# A nanobody against a LytTR family regulator

The target is a LytTR family transcriptional regulator from Emticicia, possibly a single domain of it. The nanobody's site spans the face of a helix, a short strand and nearby loops. Every statement about binding here comes from computed structures and outcomes, with nothing measured.

Target sequence: MNANFNIKNDNLVRVGGHKKFNPSIIVLMEADINYTKVHLNSGKVIYVATNLKKLEERLATNVSFFRSHRSFIINLNHVINTCGEDTIQLANNKTVLVARRRKEALVQKLACLKMAV

Starting nanobody: QVQLQESGGGLVQAGGSLRLSCAASGRTSSVFGMGWFRQAPGKEREFVATVNLVFGNKVYADFVKGRFTLSRDNAKNMVYLQMNSLKPEDTAVYYCGAKGLFSTGLRPESFDYWGQGTQVTVSS

Co-folded model of the target and the binder:
């Protein structure tokens, strides 16, 4: 059984400048000083100048993306497990933090997705 | 508050099969893992099998490999333990346990909710 949720959203995501991607290929977006790293499922990392706050605003209607931490926006379709009390395992052996104040919101969102099976 | 109710226990001959069921009710939106533990008289509760209800990952204790199969039905908040090739050593009270999203580990302390248990007795 594939462990992913199968959350479907076909609208392209604009990450910076003219760059748009199908949401399904984006694993996570990570703050890196003055840039954002956009991690793709291919293993490629795209650097953009758009910060996570602006990216989060652009993604407000996209149910598969979740701001887990000040440094991370994750794609829930690529979450494969939780590990420890504050970390999530994503595709491509990535692990990310979930801020303490974000845990309840994540639980609520995953509970809704769990029931949509 | 989550309630767990086990069923399907009973008496069976060695080599036989049983299917245990666990139904979760109440605030089930907080339940992200469910599984089975067992406890024989005079022994500590030991891990049997667990499943992550969101991602589907399953873990089995080493002694179970090949004999028991865990399955789930998220719509009904149910998990099932199909127990085949039963041995007298499998005789125990089987408990259903449930845990939240960030409760990790396979020890009883990682599970927040427990059922009353169902007796499985395997005769030689």
């Amino acid at each position: 059984m594939n462990a992913n949720f199968n959350i479907k959203n076909d609208n392209l995501v604009r990450v910076g400048g003219h760059k748009k991607f199908n949401p399904s290929i984006i694993v996570l977006m990570e703050a890196d000083i003055n840039y954002t790293k956009v991690h793709l499922n291919s293993g490629k990392v795209i650097y953009v100048a758009t910060n996570l706050k602006k990216l989060e605003e652009r993604l407000a209607t996209n149910v598969s993306f979740f701001r887990s931490h000040r440094s991370f926006i994750i794609n829930l379709n690529h979450v494969i497990n939780t590990c420890g009390e504050d970390t999530i395992q994503l595709a491509n052996n990535k692990t990310v933090l979930v801020a303490r104040r974000r845990k309840e919101a994540l639980v609520q969102k995953l509970a809704c997705l769990k029931m949509a099976v | 508050q989550v309630q767990l109710q086990e069923s399907g226990g009973g008496l069976v001959q060695a080599g036989g099969s049983l299917r245990l069921s666990c139904a979760a009710s109440g605030r089930t939106s907080s339940v992200f893992g469910m599984g089975w533990f067992r406890q024989a008289p005079g022994k500590e509760r030991e891990f049997v099998a667990t499943v992550n209800l969101v991602f589907g990952n399953k873990v089995y204790a080493d002694f179970v490999k090949g004999r028991f199969t865990l399955s789930r039905d998220n719509a009904k908040n149910m998990v099932y333990l199909q127990m085949n090739s039963l041995k007298p050593e499998d005789t125990a009270v089987y408990y259903c346990g449930a845990k939240g999203l960030f409760s990790t580990g396979l020890r009883p302390e990682s599970f927040d909710y427990w059922g009353q248990g169902t007796q499985v007795t395997v005769s030689s």

Residues are numbered sequentially along each chain, without an antibody numbering scheme. At the start, the binder's CDR1 lies along the target helix at V107, L110, A111 and K114. CDR2 reaches the target's F5 and V79 through N81, while CDR3 lies between the helix and the target's T82 through E85. Each round alters the binder, starting from the best design so far, and is compared with that design.

## The loops beside the strand and helix

What does T104Q in CDR3 do in round 1? Predicted affinity is about the same, so the substitution is set aside. Threonine rests against the target's C83 and G84. Glutamine keeps those contacts and adds hydrogen bonds to T82 and the G84 backbone, while the binder's F102 picks up T82. Such bonds may only replace bonds to water.

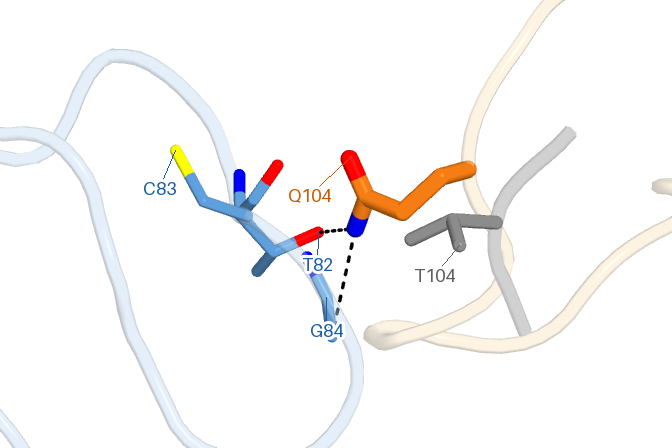
T104Q beside T82, C83 and G84, with the old side chain gray, the new one orange and the target's residues blue. Only one of the repeated predictions is pictured each time, with dashes for its possible hydrogen bonds; the text goes by what most predictions agree on, which may be fewer bonds.

How does L53Y in CDR2 fare in round 2? It underperforms in silico. Leucine only grazes the target's K114, and the tyrosine variant cannot be placed reliably on the target. A rigid ring may fit poorly here, but there are no dependable contacts to confirm that.

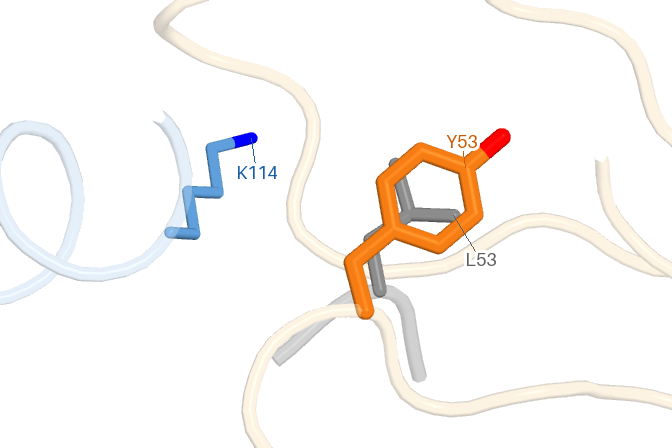
L53Y near the target's K114.

Round 3 tries F55M in CDR2; what follows? The variant is predicted to bind more weakly. Phenylalanine lies against the target's F5, V79, I80 and N81, whereas methionine leaves the binding arrangement uncertain. Both are hydrophobic, which suggests that the flat ring's shape matters too.

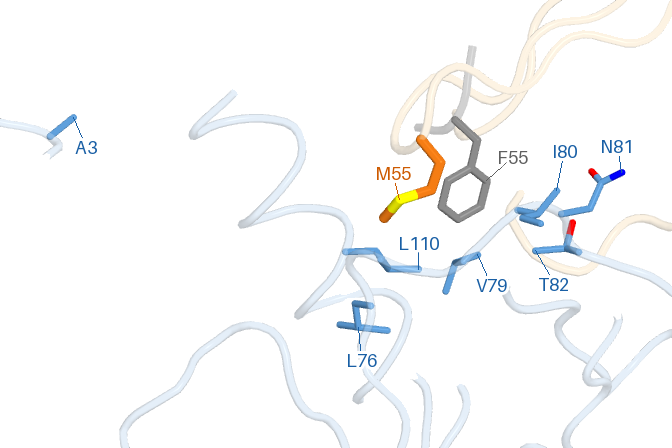
F55M among the target's L76, V79, I80, N81 and L110.

What of V31L/N57K, in CDR1 and CDR2, in round 4? The pair is expected to hurt. V31 hydrogen bonds through its backbone to the target's K114, and N57 brushes I80 and N81. With leucine and lysine, no dependable complex emerges, and the blame cannot be divided between them.

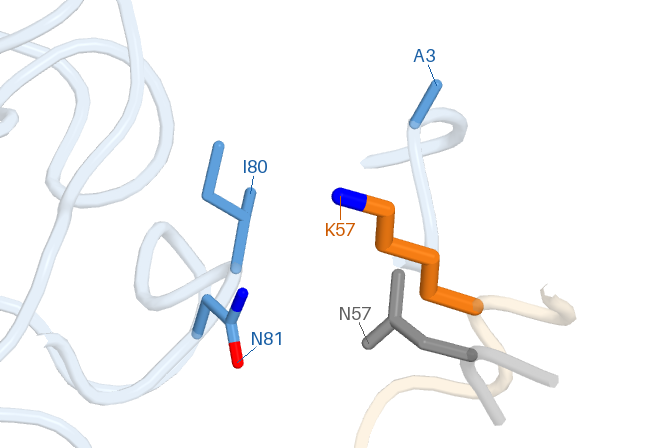
N57K near the target's A3, I80 and N81.

Where does F55E lead in round 5? Predicted affinity decreases. The ring that met the target's F5 and V79 gives way to a carboxylate, and the binder's placement becomes uncertain. Burying a charge among nonpolar groups is costly, though the loss of the ring, shared with methionine, may be explanation enough.

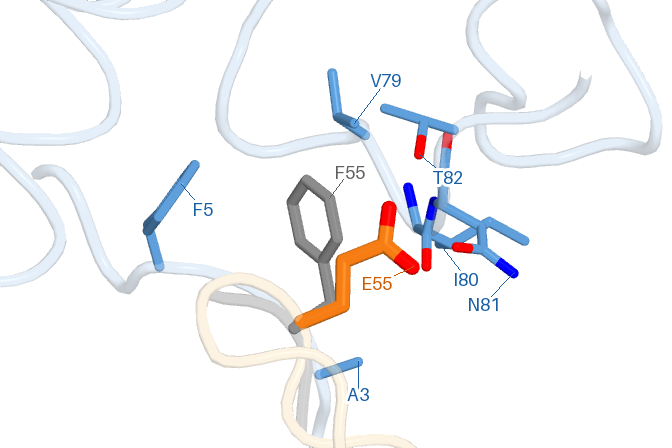
F55E near the target's F5, V79, I80 and N81, with the variant laid onto the earlier design's pose.

## CDR1 and the helix face

Does S29D in CDR1 make a difference in round 6? Predicted binding is essentially unchanged, and serine stays. Either residue only skims the target's A111 and K114. Aspartate forms no salt bridge with that lysine, so a nearby opposite charge is not enough.

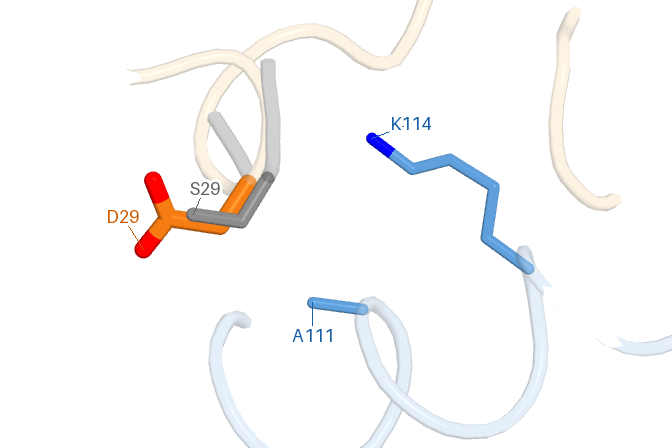
S29D near the target's A111 and K114.

In round 7, what comes of V31L/G56R, in CDR1 and CDR2? The design underperforms in silico. V31 has its backbone bond to the target's K114, G56 has no consistent partner, and the variant has no trustworthy placement. Both weaker designs carrying V31L cast suspicion on it, but it is never tested alone.

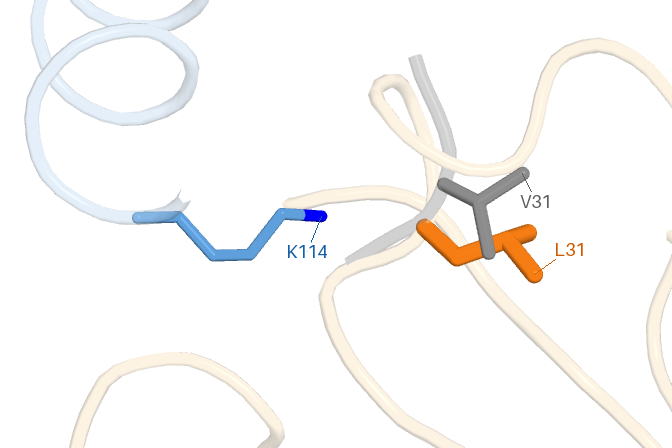
V31L beside the target's K114.

What does S30R in CDR1 bring in round 8? Predicted affinity increases, and this becomes the best design so far. Serine makes no lasting contact, while arginine forms a salt bridge with the target's E104. Its length and positive charge plausibly extend the interface along the helix without displacing an existing contact.

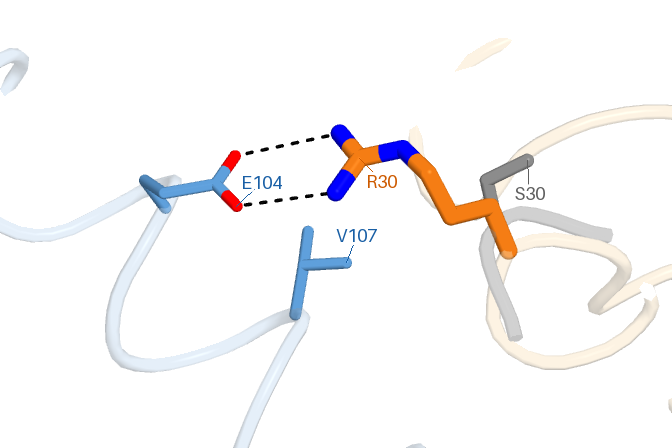
S30R with the target's E104 and V107.

## Around the strand and its neighboring loop

With R30 in place, how does N57Y in CDR2 perform in round 9? It is predicted to bind more weakly. In this design, N57 hydrogen bonds to the backbone of the target's I80, which tyrosine merely brushes. Losing that bond apparently outweighs new contacts from the binder's R30 to V107 and V54 to L110.

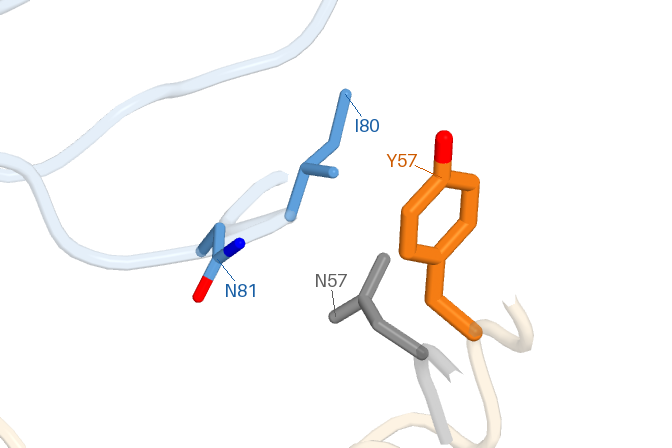
N57Y beside the target's I80 and N81.

What is the effect of T28D/F102Y, in CDR1 and CDR3, in round 10? Predicted affinity decreases sharply. Beforehand, T28 makes a backbone hydrogen bond with the target's K114, and F102 sits against T82, E85 and K103. Afterward, the complex cannot be modelled with confidence. The new charge, the added hydroxyl or both could be responsible.

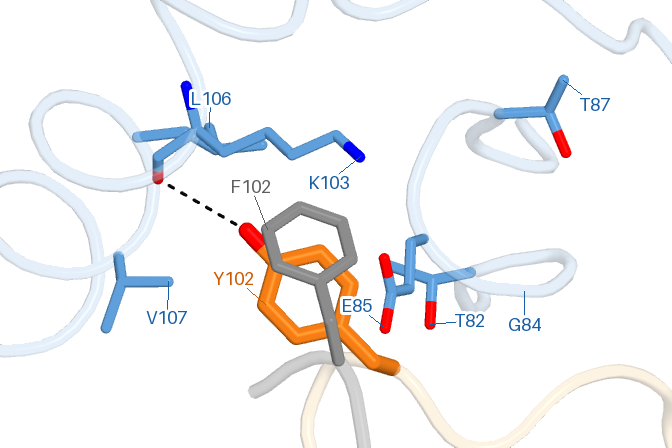
F102Y among the target's T82, E85, K103 and V107.

Round 11 tests L101F in CDR3; how does it compare? The substitution is expected to hurt. Leucine nestles against the target's T82, L106, V107 and L110, and its backbone hydrogen bonds to T82. Phenylalanine reaches I88 but loses L106, V107 and the bond, although the binder's R30 and F102 now meet V107. The larger ring probably sits differently in a hollow suited to leucine.

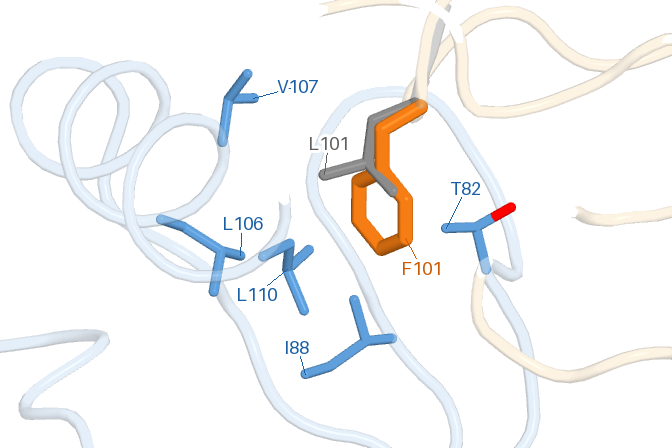
L101F among the target's T82, I88, L106, V107 and L110.

What happens with N57Y/S110D, in CDR2 and CDR3, in round 12? The pair underperforms in silico. Tyrosine again gives up the bond to the target's I80, and the binder's F55 loses I80 too. The new contacts of round 9 return, along with a backbone bond from S29 to K114. Binder position 110 has no regular partner as serine or aspartate, so the result looks much like N57Y alone.

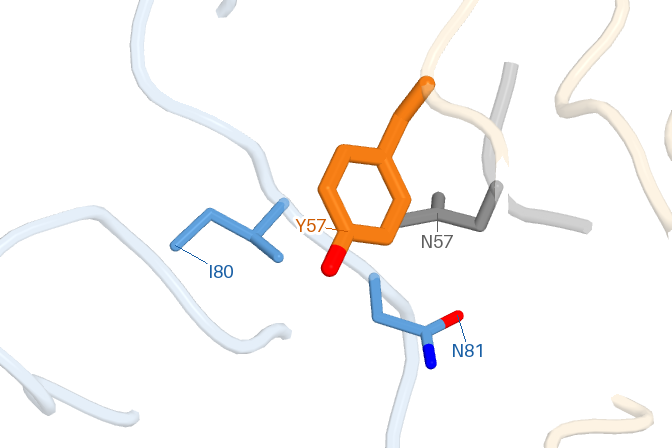
N57Y, from the N57Y/S110D variant, near the target's I80 and N81.

## Where CDR1 and CDR2 meet the target

How does R30F/L53I, in CDR1 and CDR2, turn out in round 13? Predicted affinity decreases. Phenylalanine trades the salt bridge with the target's E104 for contacts with V107, Q108 and A111. Isoleucine only grazes K114, which leucine leans on in this design. The binder's S29 gains a backbone bond to K114 and N57 meets N81, evidently without compensating. The lost salt bridge is a plausible cause, but either substitution may contribute.

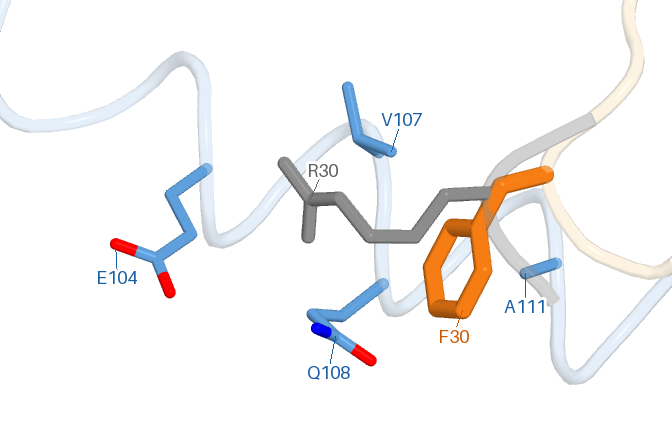
R30F beside the target's E104, V107, Q108 and A111.

And V54A/S110D, in CDR2 and CDR3, in round 14? This design outperforms in silico, and both substitutions carry forward. Valine lies against the target's K114, whereas alanine lightly touches N4, F5 and L110. The binder's L53 also loses its hold on K114, and N52 gains a hydrogen bond to N81. A smaller side chain may let CDR2 settle differently. D110 remains without a steady partner, but neither substitution is isolated, so credit belongs to the pair.

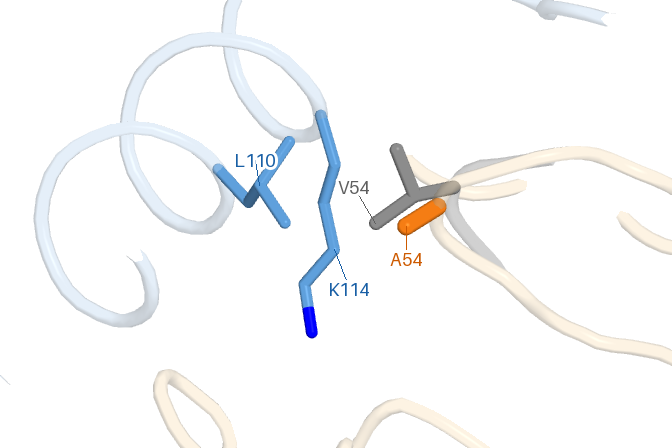
V54A near the target's L110 and K114.

On this background, what does N57Y do in round 15? It is predicted to bind far more tightly and joins the best design so far. Here N57 has no hydrogen bond to the target's I80 and only brushes I80 and N81. Tyrosine lies against both, while the binder's F55 lets go of I80. Unlike in rounds 9 and 12, there is no bond to sacrifice, and the ring finds a surface to cover. Since round 12 already includes D110, the reversal points to A54 making room.

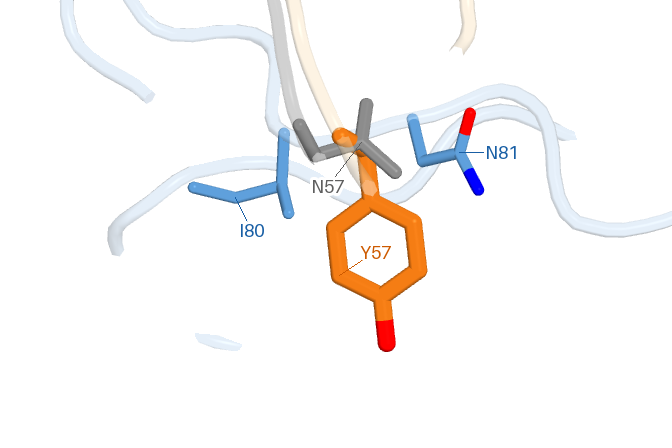
N57Y, in the design carrying A54, with the target's I80 and N81.

What does round 16 show for T28D/S29L in CDR1? The pair is expected to hurt greatly. Leucine gains contact with the target's A111, but aspartate loses the backbone bond that T28 makes with K114. The binder's F32 also loses V107, and framework residue N74 loses its bond to the K114 backbone. This suggests a shifted loop. T28D is common to this round and round 10, though never tested alone.

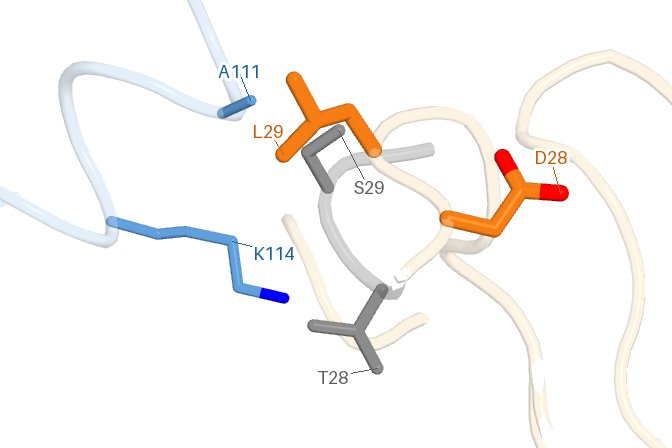
T28D/S29L near the target's A111 and K114.

How does L53F/G56F in CDR2 do in round 17? It underperforms by a wide margin in silico. L53 only skims the target's K114 and G56 has no steady partner, yet the variant's position on the target becomes uncertain. Direct contacts do not explain this. The rings may crowd the loop, or it may need glycine's backbone freedom.

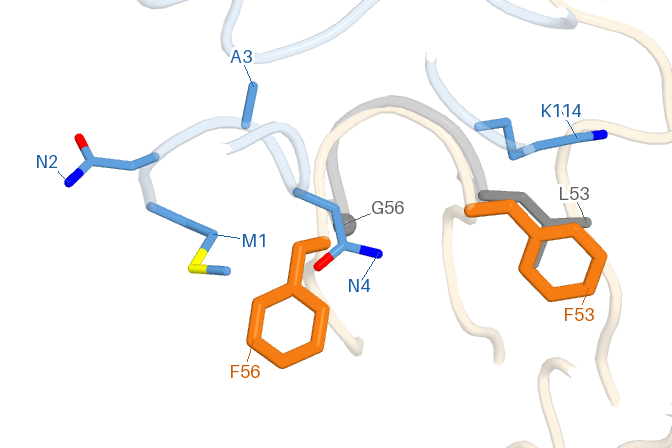
L53F/G56F near the target's M1 through N4 and K114.

What results from T28Y/F55M, in CDR1 and CDR2, in round 18? The variant is predicted to bind much more weakly. T28 has its backbone bond to the target's K114, and F55 now rests against F5, V79 and L110. With both replaced, no reliable arrangement is found. F55M is unfavorable alone in round 3, so the share due to T28Y is unclear.

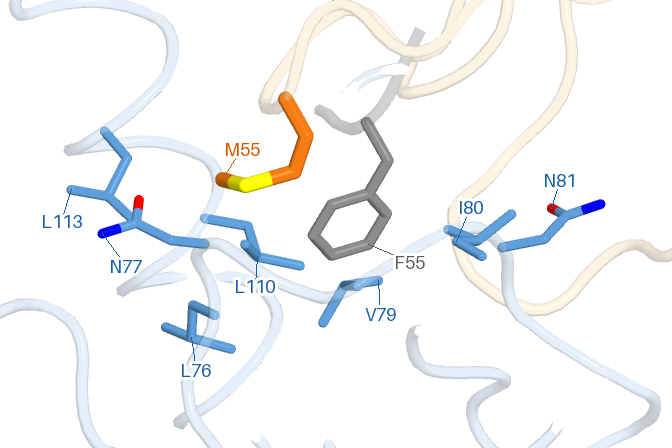
F55M near the target's V79, I80, N81 and L110.

## The whole interface

The best design overall comes from round 15 and carries S30R/V54A/N57Y/S110D. It is predicted to bind far more tightly than the starting nanobody, and its interface is modelled with confidence.

Final nanobody: QVQLQESGGGLVQAGGSLRLSCAASGRTSRVFGMGWFRQAPGKEREFVATVNLAFGYKVYADFVKGRFTLSRDNAKNMVYLQMNSLKPEDTAVYYCGAKGLFSTGLRPEDFDYWGQGTQVTVSS

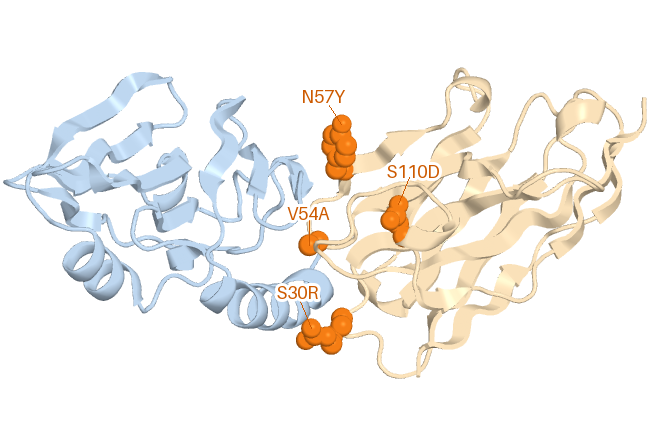
The whole final complex, with the target pale blue, the binder pale orange and the side chains that differ from the start as orange spheres.

The predictions favor a hydrophobic center with well-fitted side chains. The binder's F32 covers the target's V107, L110 and A111, and an aromatic F55 meets F5, V79 and L110. Leucine at binder position 101 fits against L106, V107 and L110 while bonding to T82 through its backbone. F102 and T104 cover the target's T82 and the adjoining loop.

Around that center, they favor a long, positive side chain at binder position 30 for the target's E104, and keeping T28 and N74 hydrogen bonded to K114. In CDR2, they favor a small residue at 54 together with tyrosine at 57, which covers the target's I80 and N81 while N52 bonds to N81. The binder's D110 is retained without evidence of a benefit of its own.

The predictions argue against replacing the binder's F55 with methionine or glutamate, putting rings at 53 or 101, and using Y57 alongside V54. Changes at 28, 31, 56 and 102 also fare poorly, though only paired substitutions test them. Added polarity alone, as with D29 or Q104, brings no predicted gain.